# A minibinder against SarZ

The target is the HTH-type transcriptional regulator SarZ, from the Terrabacteria group.

Target sequence: MNDIELRILVGMHRNINRIDKQTSKIASEHGLTFSQFAVLEALYSKGDMSVGEIREHILSSMGTIPVIINNLVKMKYVQRCSDMHDRRICRMSLTNEGKKIIQEIVPKNKAMIKKYLGVLTEEEKSTLLFLMKKVGGKINEETNTK

Starting minibinder: DDDFDDDFDSDDAYYALYKYIAEYKLRFYYEDFDDYKPNEEARSLLIRAKAAADAGEYAKALELLQRMYDVLARLDQ

Predicted starting complex, target first:
Amino acid sequence: MNDIELRILVGMHRNINRIDKQTSKIASEHGLTFSQFAVLEALYSKGDMSVGEIREHILSSMGTIPVIINNLVKMKYVQRCSDMHDRRICRMSLTNEGKKIIQEIVPKNKAMIKKYLGVLTEEEKSTLLFLMKKVGGKINEETNTK
Amino acid sequence: DDDFDDDFDSDDAYYALYKYIAEYKLRFYYEDFDDYKPNEEARSLLIRAKAAADAGEYAKALELLQRMYDVLARLDQ
């Protein structure tokens, strides 16, 4: 019994490793590390953020976010701006060049994910998504309560 | 599922779990390795974590990576 739960957990890690390795390859074709891609994608999808907000929105536990941001600024993909409400807060935003490069990578990464999951039928993908939501707690009920 | 049948023994499953977690973290931290040059403590911890993982000591590697993360998190200040 405990073996099946542990095997499920191992399987989750194994599949995430495989998917993220392919994401890293796509990012590297555009001169980016995975971590640099993750920061650009977060800024693209969530808008301007402080360093602390970027760290919270990137689900990786990488403690190098400020250094990764500094390198993205040097590469001219990210720029620093003052926060409108607290000028002591430095907010990061995408440059036009940063928007262009992330817009090239995102569709390729989406196509890779679609191919990776393509071994599943549409019904199996729907079931998997449902089960993942169930395991993560009653996501809609948790969202409704807070 | 094909991969799960290979890891039926629970001791093998824990070993595999720690291996996959450590390998995942090490891959991304080593991609950023040059970014750690100014921080010798973090760099030392990363090198030691890699050596532990190369020796198959994945639980030790994860402990060292956690310490490295804690060092780098303080630098976010």

Every structure and every statement about binding below comes from computational prediction, and none from measurement.

## The N-terminal loop and helix 1

The first mutant of the binder was D3→W/K25→R. D3 formed a salt bridge with target R14, while K25 had no lasting partner. Predicted binding was essentially unchanged, so the starting design remained the running best. W3 lay against target R7, V10, G11 and R14 and made a backbone hydrogen bond to R7, while R25 stayed unengaged. The new packing may have merely offset the loss of the salt bridge and of binder F4's contact with target G11.

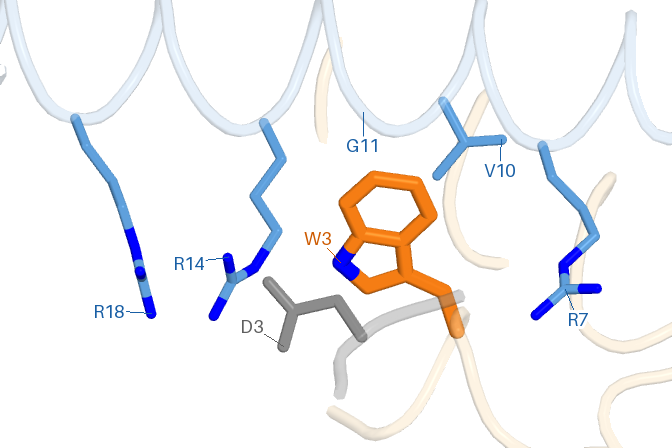
D3→W near target R7, V10, G11 and R14, with the old side chain gray, the new one orange and target residues blue. These views use one predicted model apiece and draw its polar contacts as dashes; the text follows the consensus of the predictions, so the two can differ.

Y14→F/Y24→F removed two hydroxyls. Y14 rested on target L6, and Y24 lay against target N17 and D20, hydrogen bonding to the latter. The mutant scored below the running best and could not be placed reliably. Phenylalanine cannot donate that hydrogen bond, a plausible cause, although Y14→F may have contributed.

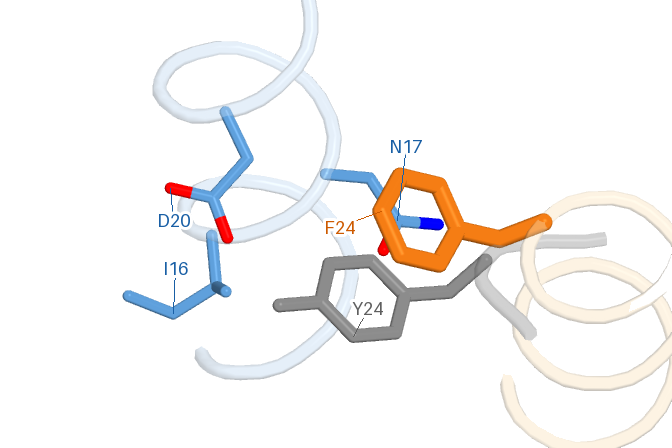
Y24→F overlaid on the earlier pose, with target I16, N17 and D20.

In Y20→A/D35→E, the tyrosine had covered target V10 and R14 and made a backbone hydrogen bond to N17. The aspartate had touched target V67 and hydrogen bonded to N71. The pair was computed to be unfavorable, with an uncertain binding mode. Alanine would leave much of the ring's footprint bare, but the longer acid could also be responsible.

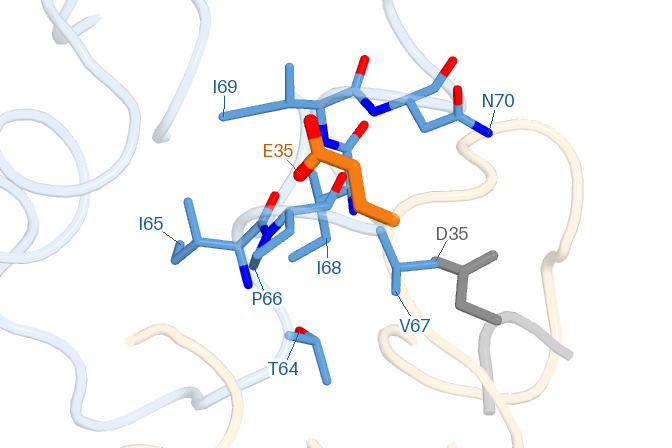
D35→E overlaid on the earlier pose, near target T64, V67 and I68.

D5→Q/Y36→Q replaced an aspartate paired with target R7 and a tyrosine resting on target T64. Predicted binding was weaker, and no dependable complex emerged. Losing either the charge or the aromatic surface might explain this.

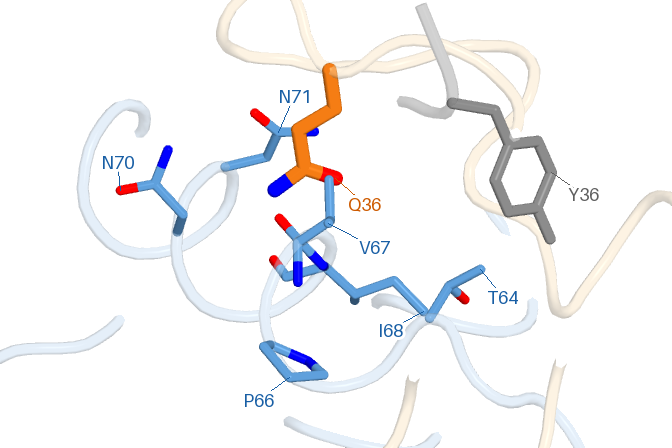
Y36→Q overlaid on the earlier pose, near target T64, V67 and N71.

D5→T/F28→H removed the same salt bridge, along with a phenyl ring lying against target D20 and F34. This mutant scored level with the running best and was not kept. T5 found no steady partner, H28 retained F34, and binder Y36 gained target V67, while binder D3 lost its bridge to R14. The charge at position 5 thus seemed dispensable, which cast more suspicion on Y36→Q in the previous mutant.

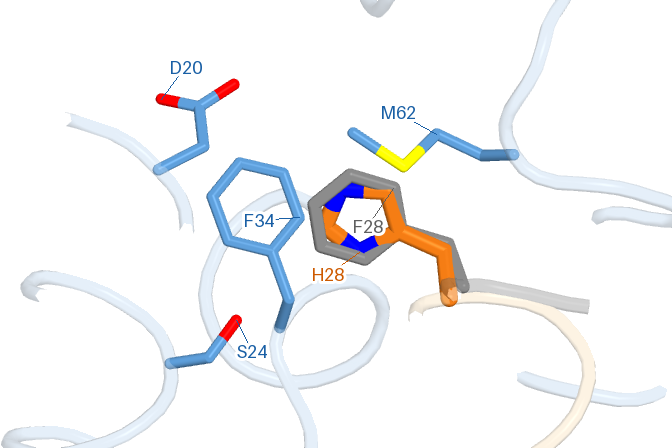
F28→H with target D20, S24, F34 and M62.

Next came D6→E/A13→L. D6 had no consistent contact, and A13 sat against target L6. Predicted binding was stronger, and this became the running best. L13 reached both L6 and R7 of the target, whereas E6 only grazed N2 and R7. Binder D5 and F8 gained backbone hydrogen bonds to R7, and binder S10 bonded to target D3. Leucine probably filled space that alanine left open and helped settle the loop, though its effect was not isolated.

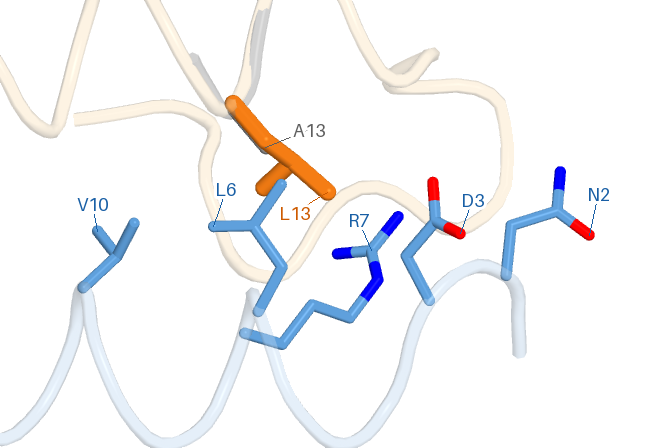
A13→L with target D3, L6, R7 and V10.

## Helix 1 and the surface around target F34

L13→I/F28→M altered the leucine on target L6 and R7 and the phenylalanine, which now touched target F34, S35, S60 and S61. The pair was computed to be roughly neutral and was set aside. I13 added target V10 and M28 kept only F34, while the binder's D3 salt bridge and its D5 and S10 hydrogen bonds disappeared. Both positions appeared to tolerate another hydrophobic shape.

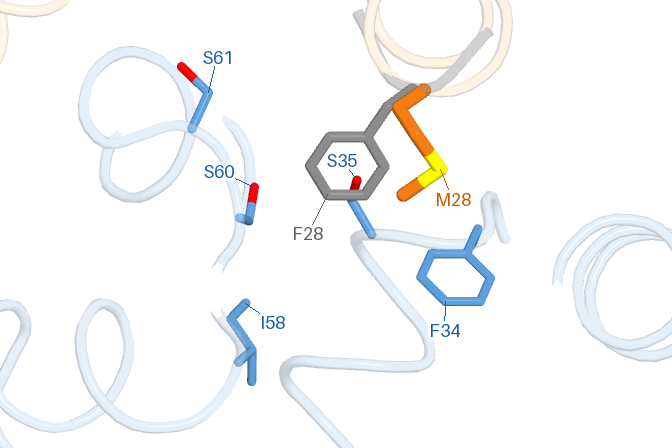
F28→M with target F34, S35, S60 and S61.

F28→L/E31→F changed that phenylalanine again, together with a glutamate that lay on target T33 and hydrogen bonded to the backbone of F34. It scored far below the running best, without a trustworthy placement. Since position 28 had accepted other residues, the likelier cause was a ring unable to replace the glutamate's hydrogen bond.

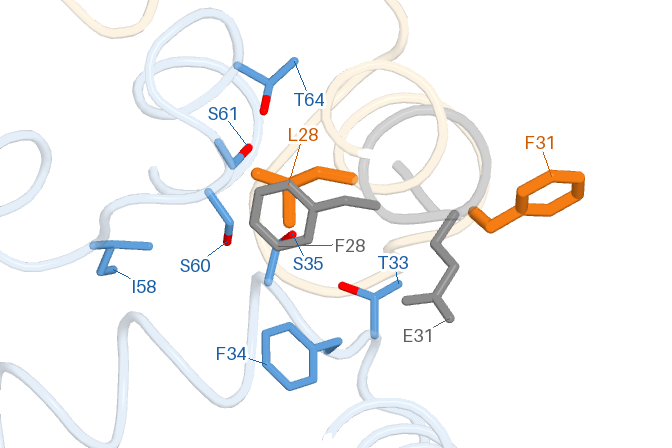
F28→L/E31→F overlaid on the earlier pose, with target T33, F34 and S35.

E31→Y/D76→L replaced the same glutamate and an aspartate in helix 3 that formed a salt bridge with target R55. Predicted binding was much weaker, and the pose was unresolved. Either lost acid could account for it, but the result again suggested that an aromatic at 31 is a poor partner for the target's backbone.

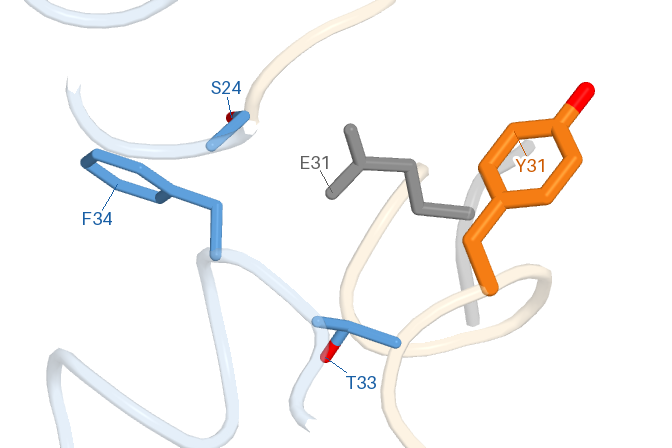
E31→Y overlaid on the earlier pose, with target S24, T33 and F34.

In Y24→F/R27→E, the tyrosine had contacted target N17, D20 and S60, with its hydrogen bond to D20. The arginine had bonded to target N17 and lain along K21. These mutations were expected to hurt badly, and the model found no convincing arrangement. Removing the hydroxyl and placing an acid in the vicinity of target D20 could both have disrupted this polar patch.

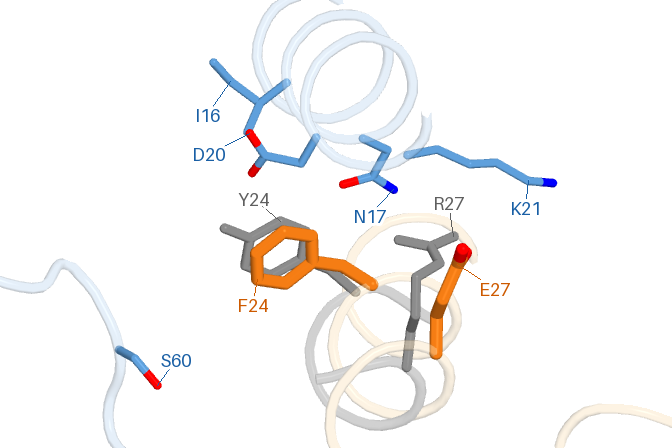
Y24→F/R27→E with target N17, D20, K21 and S60.

D11→E/D35→M changed one aspartate with no regular partner and another that touched target V67 and hydrogen bonded to N71. The mutant scored above the running best and replaced it. E11 remained free, while M35 settled against target Q36, I68 and N71, and binder F28 lost target S35. A flexible nonpolar chain plausibly suited the surface around I68 better than an acid, enough to outweigh the lost hydrogen bond.

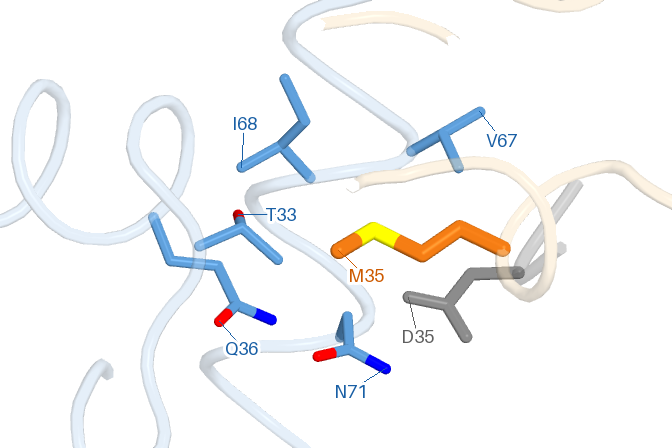
D35→M with target Q36, V67, I68 and N71.

## Helices 1 and 3

Y24→N/A59→K shortened the tyrosine that met target N17, D20 and S60, and changed an alanine with no stable target contact. The combination was computed to be strongly unfavorable, leaving the binder's position in doubt. Asparagine can donate a hydrogen bond, but probably lacked the reach and surface of tyrosine. An effect of K59 on the fold could not be excluded.

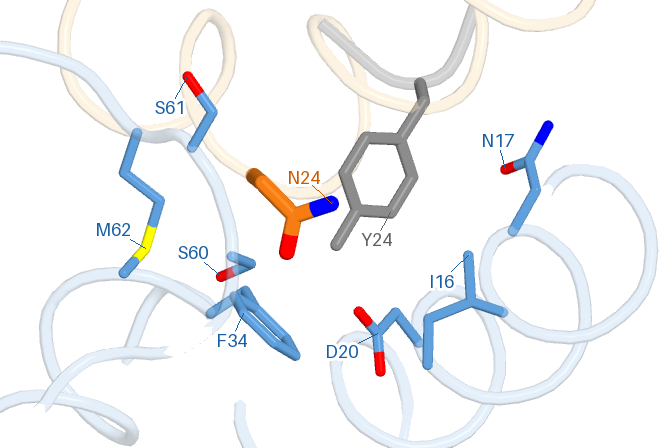
Y24→N overlaid on the earlier pose, with target N17, D20 and S60.

Y24→N/Y69→A paired that same mutation with removal of a ring resting on target G63. Predicted binding was far weaker, with no well-defined complex. The recurring setback pointed to Y24, leaving the separate cost of Y69→A unknown.

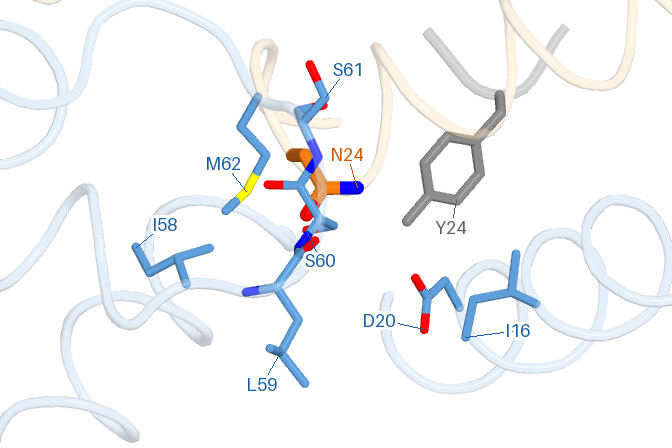
Y24→N overlaid on the earlier pose, with target I16, D20, S60 and M62.

R27→F/D76→A replaced the arginine at target N17 and K21 and the aspartate, which by now lay against target T64 and P66. It scored well below the running best and gave no credible pose. Phenylalanine could not preserve the side-chain hydrogen bonding of arginine, and alanine offered less surface, so either may have mattered.

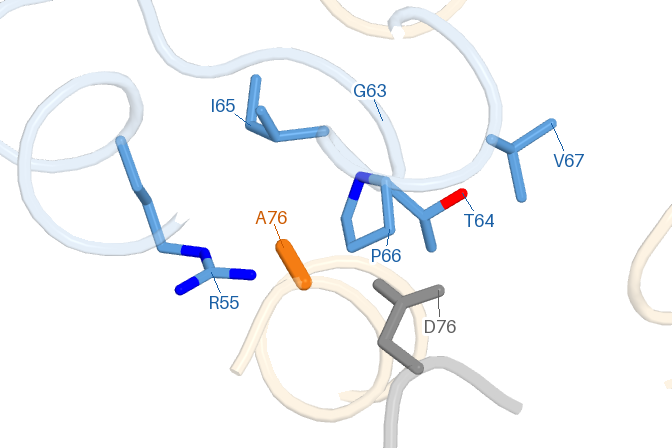
D76→A overlaid on the earlier pose, with target R55, T64 and P66.

In L17→I/D76→E, the leucine had spanned target L9, V10 and H13, and the aspartate had touched T64 and P66. The pair was expected to hurt considerably. E76 kept both partners, but I17 lost H13, and binder D5 lost its backbone bond to target R7. Binder A16 gained target V10, and binder R27 bonded to the backbone of N17. Isoleucine's branching near the main chain may have fitted poorly, though these modest shifts do not fully explain so large a drop.

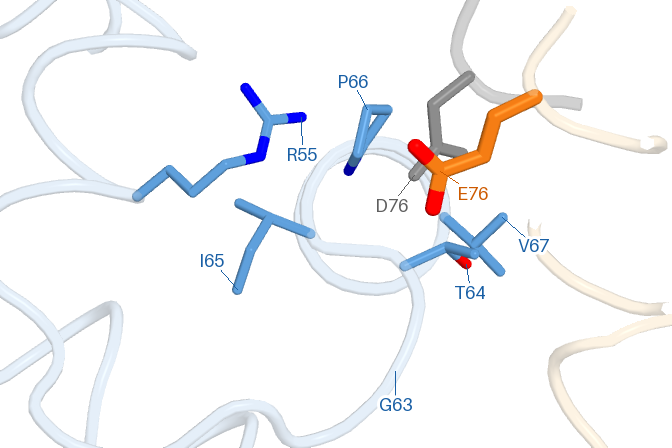
D76→E with target R55, T64 and P66.

## The contacts along target D3 to R14, and around F34

F4→Q/Y14→S removed two rings, the first spread over target R7, V10, G11 and R14, the second on target L6. Predicted binding became much weaker. Q4 held no persistent contact, S14 only brushed L6, and binder D5 lost its backbone bond to R7. Binder F8 moved onto target V10 and G11, and M35 gained target V67, apparently without compensating for the lost aromatic cover.

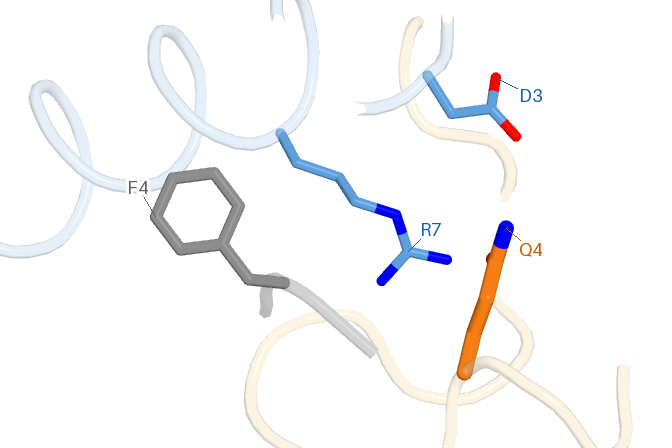
F4→Q near target D3 and R7, with the old binder overlaid on the new pose.

S10→T/F28→I changed a serine that by then only skimmed target D3 and L6, and the phenylalanine, now against target F34 and M62. This was computed to be favorable and was carried forward. T10 hydrogen bonded to target D3, binder L13 also reached D3, and I28 kept both of the ring's partners. Threonine may have steadied the start of helix 1, but the two contributions could not be separated.

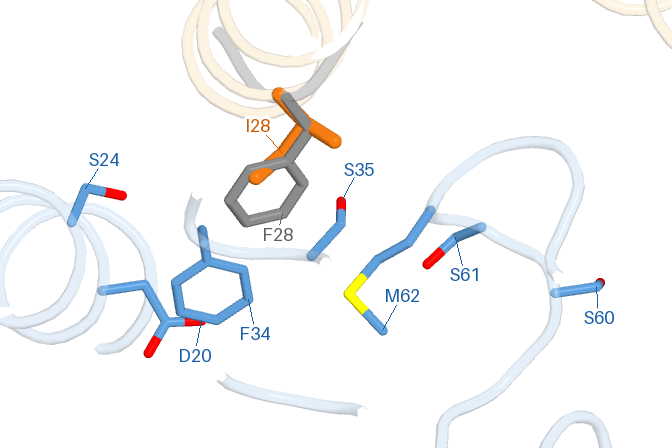
F28→I with target D20, F34, S35 and M62.

## What SarZ wants from a binder

That last mutant was the overall best, carrying D6→E/S10→T/D11→E/A13→L/F28→I/D35→M. It scored far above the start, with a confidently modelled interface.

Final sequence: DDDFDEDFDTEDLYYALYKYIAEYKLRIYYEDFDMYKPNEEARSLLIRAKAAADAGEYAKALELLQRMYDVLARLDQ

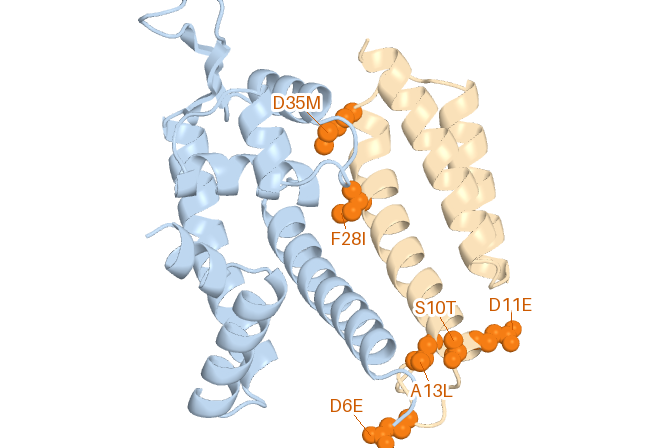
The whole final complex, with the target pale blue, the binder pale orange and side chains that differ from the start as orange spheres.

The predictions favor broad hydrophobic cover of the target's L6 to R14 stretch, supplied by binder F4, Y14, L17, Y20 and a leucine or isoleucine at 13. Backbone hydrogen bonds from the binder's loop to target R7, and T10's bond to target D3, complete that end.

In the middle they favor precise polar partners: binder Y24 for target D20, R27 for N17, and E31 for the backbone of F34. Binder D32, never mutated, bonds to target T33 and S35. Position 28 is more permissive, with isoleucine against target F34 and M62 in the best design. Beyond it, the models prefer methionine at 35 near target I68, with Y36 retained over T64 and V67.

The predictions argue against replacing Y24, R27 or E31, or trading the interface tyrosines and F4 for small or polar residues. Mutants altering L17 or D76 also fared poorly, although D76 made no steady contact in the final model. Because every mutant carried two mutations, each single-position preference remains an inference.